# Tuning a minibinder against a Coriobacteriaceae endonuclease

The target is an endonuclease from Coriobacteriaceae: MPEQETTYSIAMLAAVRYLSELGYENISEDGFSCDEGAVQIVANNGGIAHLVIARAKRTRGAVTKPAESEAKMRRIAMAYLIEHPEAPELQFHIIEALVGEHATVTINASMCAYHWER

The starting binder has 68 residues: QSYNYKINFQKIADGDSSKLIAELFLKKDGDPEEVLVRRIEAENPSPEETKEIFKEMIELGDELLKKQ

In silico complex, binder last:
Amino acid sequence: MPEQETTYSIAMLAAVRYLSELGYENISEDGFSCDEGAVQIVANNGGIAHLVIARAKRTRGAVTKPAESEAKMRRIAMAYLIEHPEAPELQFHIIEALVGEHATVTINASMCAYHWER
Amino acid sequence: QSYNYKINFQKIADGDSSKLIAELFLKKDGDPEEVLVRRIEAENPSPEETKEIFKEMIELGDELLKKQ
């Protein structure tokens, strides 16, 4: 769907820009996918692998904090560690681009939404 | 018992002005309740100010975990 691809592009651009503003380096837009789901961005900072869910949604009023199921995040983290056994620690982040009318975009982020310890 | 922290950011843009709201929560593993321990609001923050706020939140979060 063209609208869905445009929303994805907005989410990705907003997330990469925001992570850079926060001081993250080595940002990979290749992401990571497994049977439980996908993250759109992987970044490495300070010896920690940062798995980032990047998405966009329309806002119609009240702004809510980004959320994702802890059980789902745990399963994705396990899958990532199987493929990347060198990673000592994982953190999940959720970055939402809130798209309003007239193409305005607001960033709403939940940093460290989930921690995985080996 | 294990504790973790989470940092919520919201960057609200309105024309040429912006507002950043940053909140640090402390969470006990297995407990759905989150405790707000620090809130910082900044008007028209520069990228450097945004980075400094995030660093402050991380440092406070790490320190709080040591006390648990």

Every structure and binding effect described here is a computational prediction, not a measurement.

## 1. F54Q

F54Q, in the binder's first helix, ranks lower than the starting design. The phenylalanine rests against a hydrophobic patch formed by target L22, Y24 and M111. With glutamine the binder cannot be placed reliably, which suggests that a polar amide is a poor substitute for the ring.

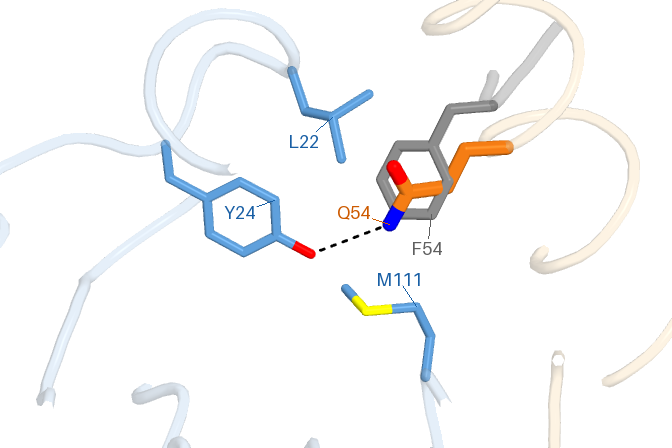
F54Q, with the old side chain in gray, the new one in orange, and target L22, Y24 and M111 in blue. Only one of the repeated predictions is pictured each time, with dashes for its possible hydrogen bonds; a bond that most other predictions lack is treated as absent in the text.

## 2. K6E

Predicted binding is weaker with K6E, a charge reversal in the binder's first strand. The lysine lies against target A113, a contact its long hydrocarbon stem is suited to. The mutant yields no dependable complex, so the glutamate's contacts are unknown.

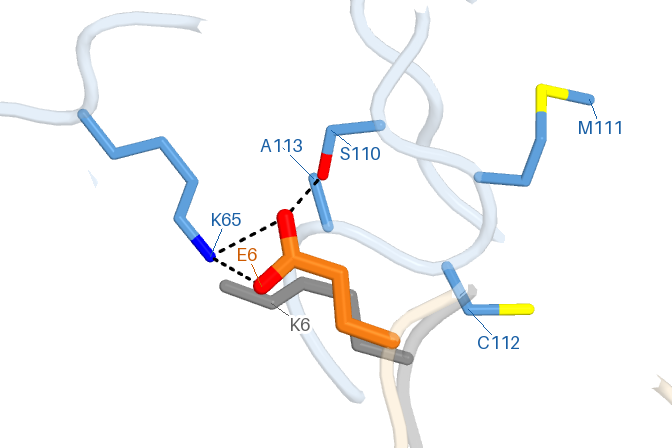
K6E beside target K65 and S110 through A113.

## 3. I7L

I7L, one position along the strand, is computed to be unfavorable. Binder I7 makes a backbone hydrogen bond with target M111, while the leucine version has no trustworthy placement. Isoleucine branches at its beta carbon, a shape that favors strands and may help hold this pairing.

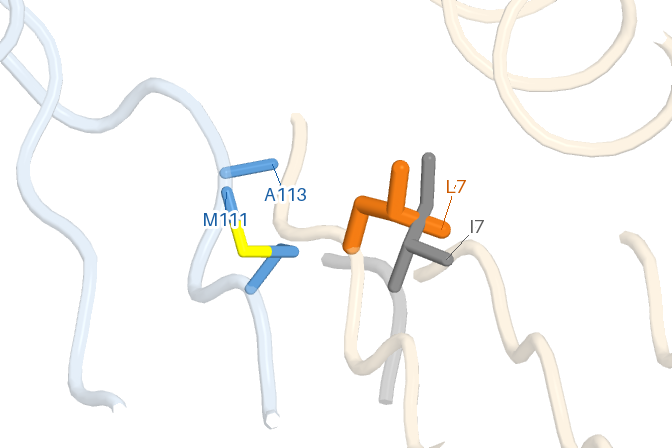
I7L near target M111 and A113.

## 4. K11H

K11H, also in the first strand, ranks higher and becomes the best design so far. The lysine's salt bridge to target E21 gives way to histidine packing against target Y18, and the backbone bond to target I107 stays. Elsewhere, binder F9 now meets target L22, and binder P47 and T50 meet target E21. The added packing apparently outweighs the lost charge pair.

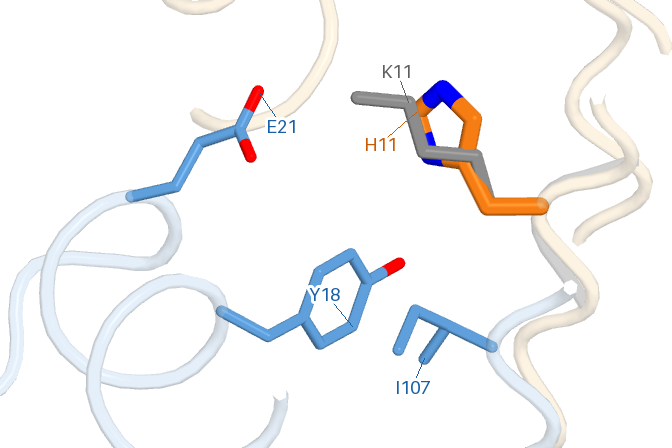
K11H with target Y18, E21 and I107.

## 5. N8H

Adding N8H strengthens predicted binding, and the change is kept. Like the asparagine, the histidine leans on target K65 from the first strand, but it also hydrogen-bonds to target N108. A ring that can both pack and make polar contacts seems to suit this spot.

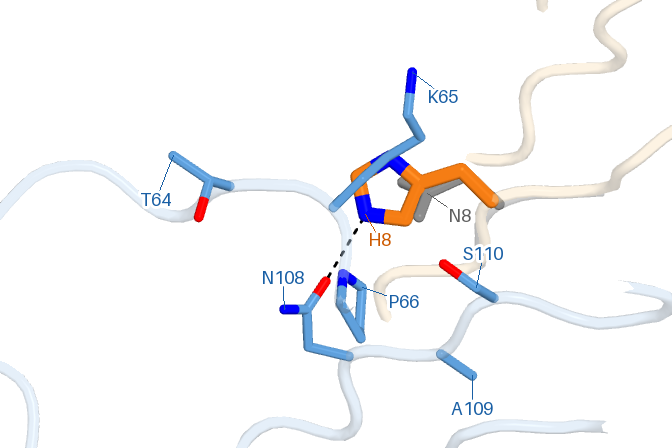
N8H among target K65, P66, N108 and S110.

## 6. T50K

T50K, in the first helix, ranks far lower than the best design so far. Threonine packs against target E21 and hydrogen-bonds to it. Lysine forms a salt bridge instead, and binder P47 loses touch with that glutamate. New contacts from binder Y5 to target A113 and binder K6 to target C112 do not compensate, so a compact side chain may fit better here.

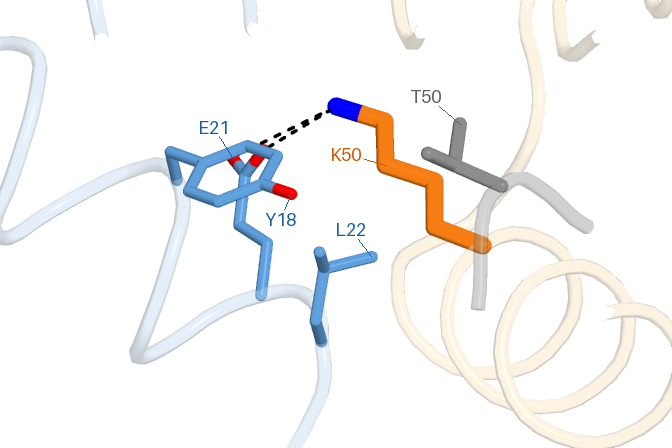
T50K facing target Y18, E21 and L22.

## 7. I12T

The first-strand change I12T is computed to be favorable and is carried forward. Both side chains sit against target T106, though threonine offers this polar neighbor a hydroxyl while keeping the beta branch. The gain may be indirect: binder N4 now packs against target H115, the binder Y5 backbone hydrogen-bonds to that same residue, and binder H11 hydrogen-bonds to target Y18.

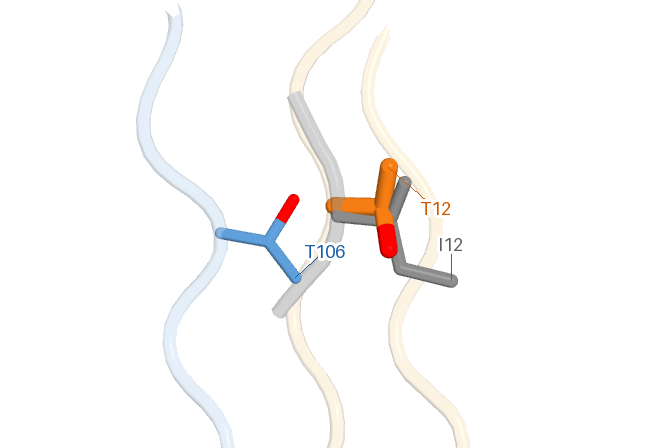
I12T next to target T106.

## 8. H8N/H11Y

Predicted binding is much weaker for H8N/H11Y, which replaces both strand histidines. Binder H8 contacts target K65 and N108, and binder H11 contacts target Y18 and I107, but the mutant's position is too uncertain to read. Asparagine has already ranked below histidine at position 8, and tyrosine may be too bulky at 11. Their effects cannot be separated here.

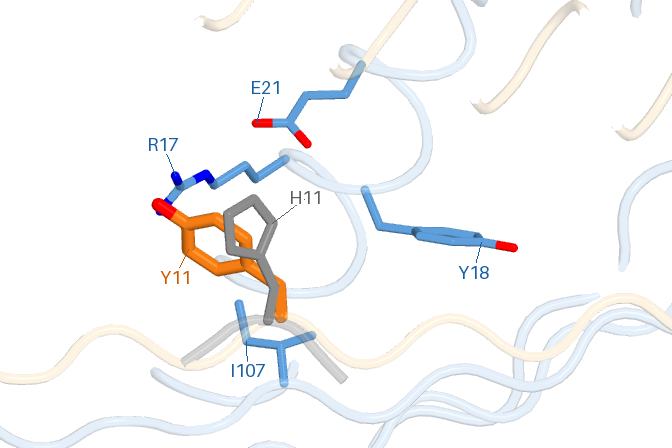
H11Y with target R17, Y18, E21 and I107.

## 9. H11K

Restoring the original lysine with H11K ranks lower. The backbone bond to target I107 survives, but the packing and hydrogen bond with target Y18 vanish, and the old salt bridge does not return. Binder N4 and Y5 also let go of target H115, as does binder K51 of target G23, while binder Q10 gains target T106. The comparison again favors histidine, plausibly for its ring.

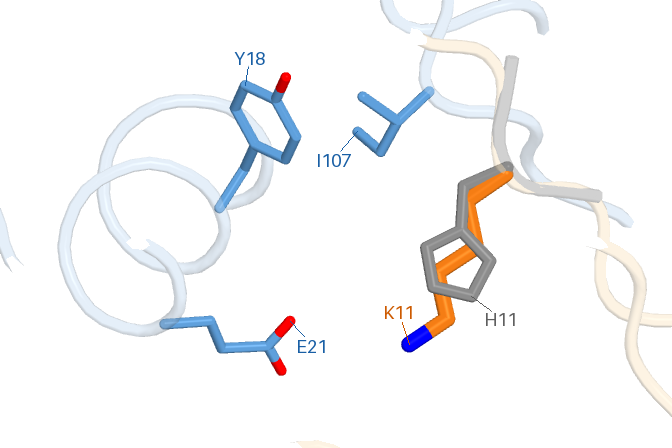
H11K beside target Y18, E21 and I107.

## 10. H8F/H11N

H8F/H11N is computed to be strongly unfavorable. Phenylalanine spreads across target K65, P66 and N108 but cannot make histidine's hydrogen bond. Asparagine keeps the backbone bond to target I107 and loses target Y18. Among other shifts, the salt bridge to target K65 passes from binder E34 to binder E23. Either change, or both, could cause the drop.

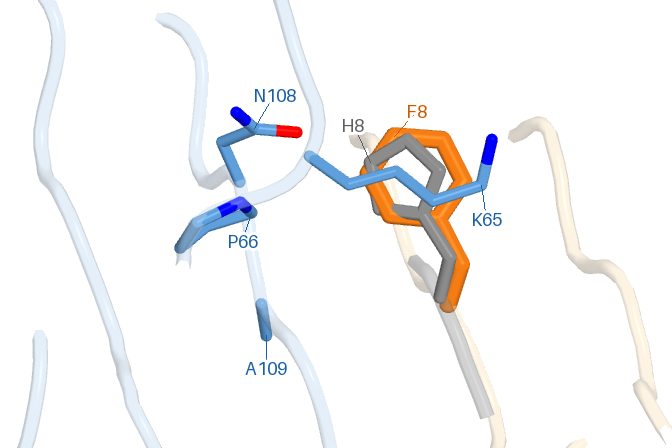
H8F against target K65, P66, N108 and A109.

## 11. I7L

Made on the best design so far, I7L weakens predicted binding. Leucine keeps the backbone bond to target M111 and even adds packing against it. However, hydrogen bonds from binder Y5 to target H115 and binder H11 to target Y18 disappear, hinting that the strand as a whole sits less well.

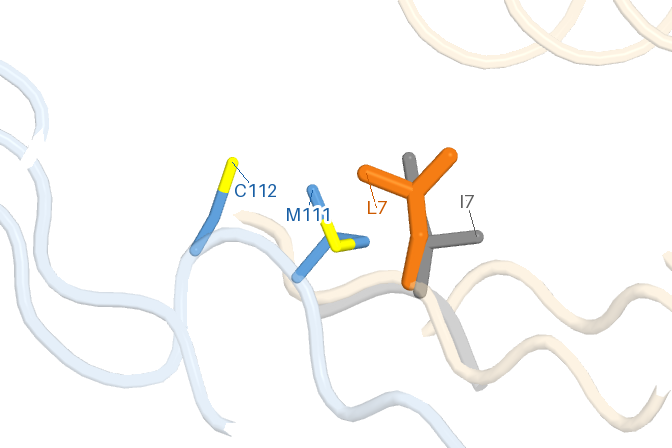
I7L alongside target M111 and C112.

## 12. K51L

The helix mutant K51L ranks lower. Lysine lies across target L22 and G23, whereas leucine reaches only L22, perhaps because it is shorter and less flexible. Farther away, binder N4 and Y5 lose their contacts with target H115, and binder H11 loses its hydrogen bond to target Y18.

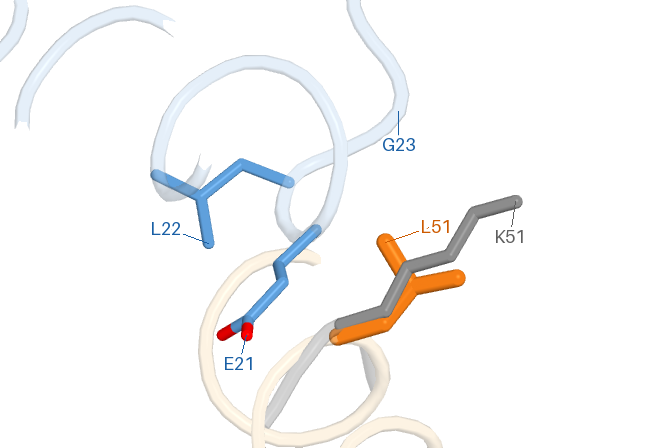
K51L near target E21, L22 and G23.

## 13. I7W

With I7W, predicted binding is far weaker. Isoleucine supports backbone pairing with target M111, but tryptophan leaves no credible bound arrangement. It lacks the beta branch, as leucine does, and its large ring may also be hard to accommodate.

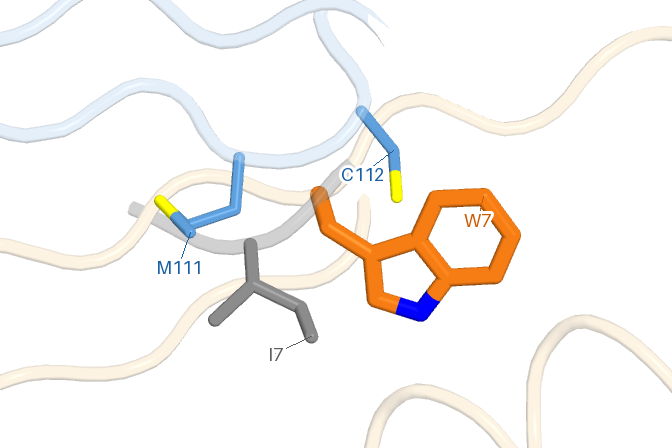
I7W beside target M111 and C112.

## 14. K6E/I58L

K6E/I58L, pairing a strand change with a helix change, is computed to be unfavorable. The glutamate stays against target A113 and adds a salt bridge to target K65 and a hydrogen bond to target S110. Meanwhile, binder H8 trades target K65 and N108 for S110, so the new bonds may come at a neighbor's expense. Binder residue 58 only grazes target C112 in either form, and its share is unknown.

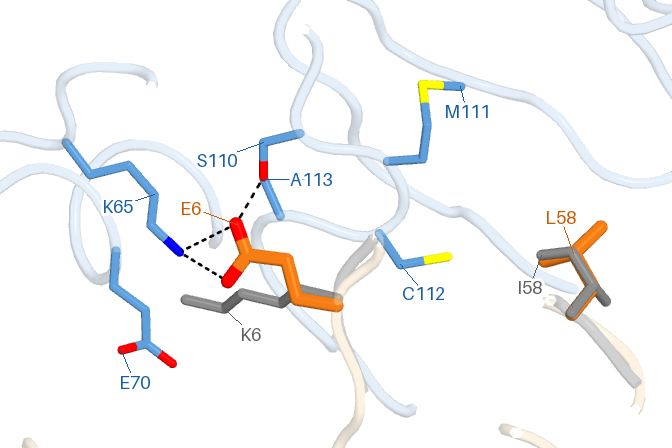
K6E/I58L with target K65, E70 and S110 through A113.

## 15. F9E/A13I

F9E/A13I ranks higher, and both first-strand changes are kept. Glutamate gives up phenylalanine's contact with target L22 but still packs against target Y18, now with a hydrogen bond, and retains the backbone bond to target A109. Where alanine only brushes target V105, isoleucine makes a backbone hydrogen bond, extending the strand pairing. The binder loses its contacts with target H115 and the hydrogen bond from its H11 to target Y18. Neither change is tested alone, so neither can claim the gain.

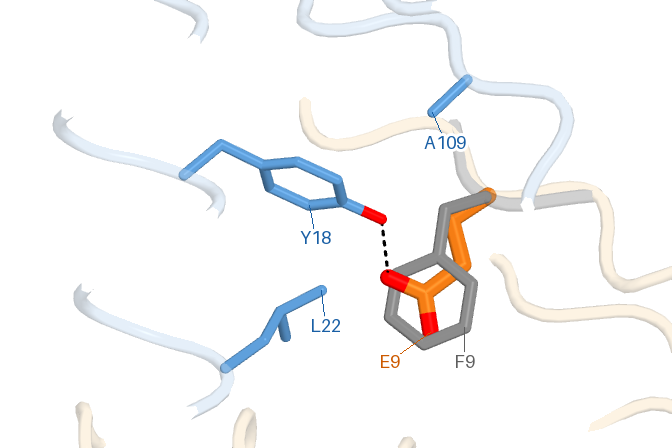
F9E among target Y18, L22 and A109.

## 16. K6Q

K6Q leaves predicted binding about the same, so lysine stays. Glutamine preserves the packing against target A113, extends it to target S110 and hydrogen-bonds to target K65, all without a clear benefit. The positive charge seems dispensable, which suggests that K6E suffers from adding a negative one.

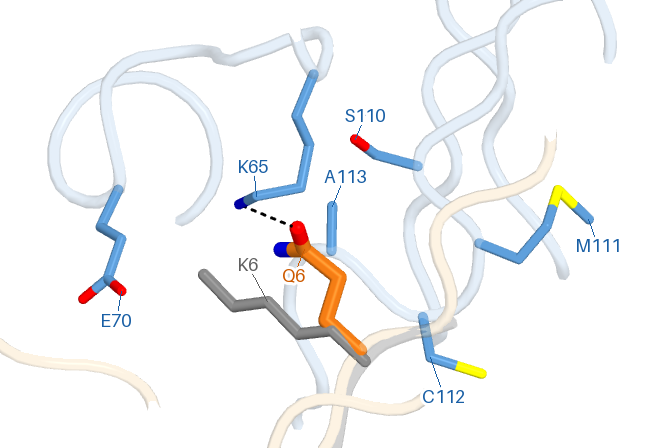
K6Q near target K65, E70, S110 and A113.

## 17. I7L

On the design that now carries F9E/A13I, I7L ranks far lower. The backbone bond to target M111 persists, but the binder moves on the target. Binder Y5 loses target C112, binder F54 loses target Y24, and binder E9 no longer hydrogen-bonds to target Y18. This fits the idea that isoleucine helps position the whole interface.

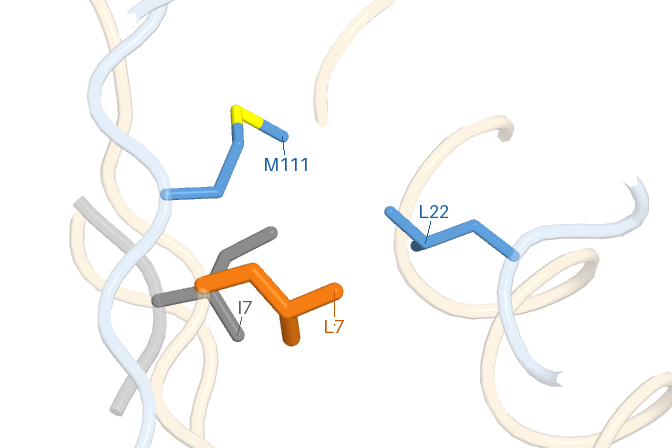
I7L with target L22 and M111.

## 18. L20F

L20F, in the binder's second strand, is computed to be unfavorable. Leucine has no consistent contact with the target, and phenylalanine only skims target Y18. The contacts do not explain the loss.

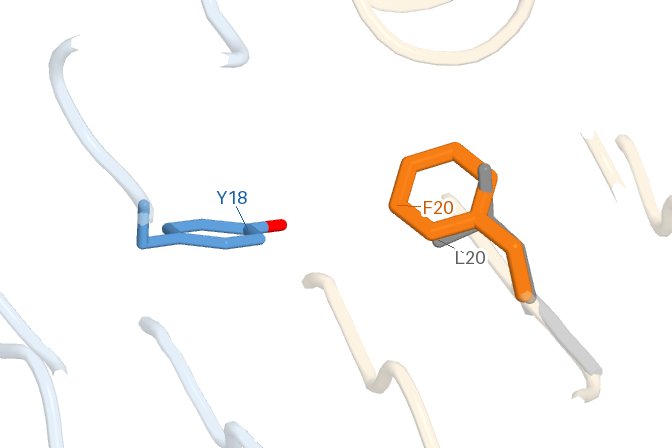
L20F near target Y18.

## What the predictions favor

The best design overall carries N8H/F9E/K11H/I12T/A13I. It ranks far higher than the start, and its interface is predicted with confidence.

Its sequence is: QSYNYKIHEQHTIDGDSSKLIAELFLKKDGDPEEVLVRRIEAENPSPEETKEIFKEMIELGDELLKKQ

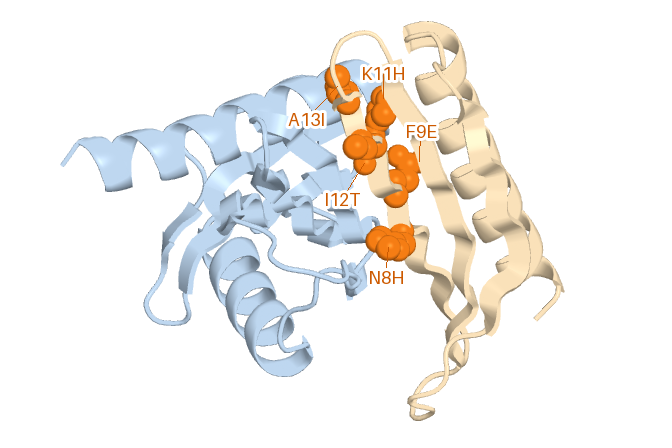
The final complex, with the target in pale blue, the binder in pale orange, and side chains that differ from the start as orange spheres.

The predictions favor a binder strand that pairs with the target's own, with backbone bonds from binder positions 7, 9, 11 and 13 to target M111, A109, I107 and V105. Along the binder strand, they prefer beta-branched isoleucine at 7, histidine at 8 to reach target K65 and N108, histidine at 11, and threonine at 12, which hydrogen-bonds to target T106 in the final model. Glutamate at 9, facing target Y18, and isoleucine at 13 are supported as a pair.

The binder's helix covers target E21 through Y24. It does best with compact threonine at 50, long lysine at 51 and hydrophobic phenylalanine at 54. Binder F25 and E34 add packing and a salt bridge at target K65, though neither position is varied.

The changes to avoid in the binder are leucine or tryptophan at 7, glutamate at 6, lysine at 11 or 50, leucine at 51, glutamine at 54, phenylalanine at 20, and replacing both histidines. A new salt bridge or extra local packing is often not enough to improve predicted binding, so judge each change by what happens across the whole interface.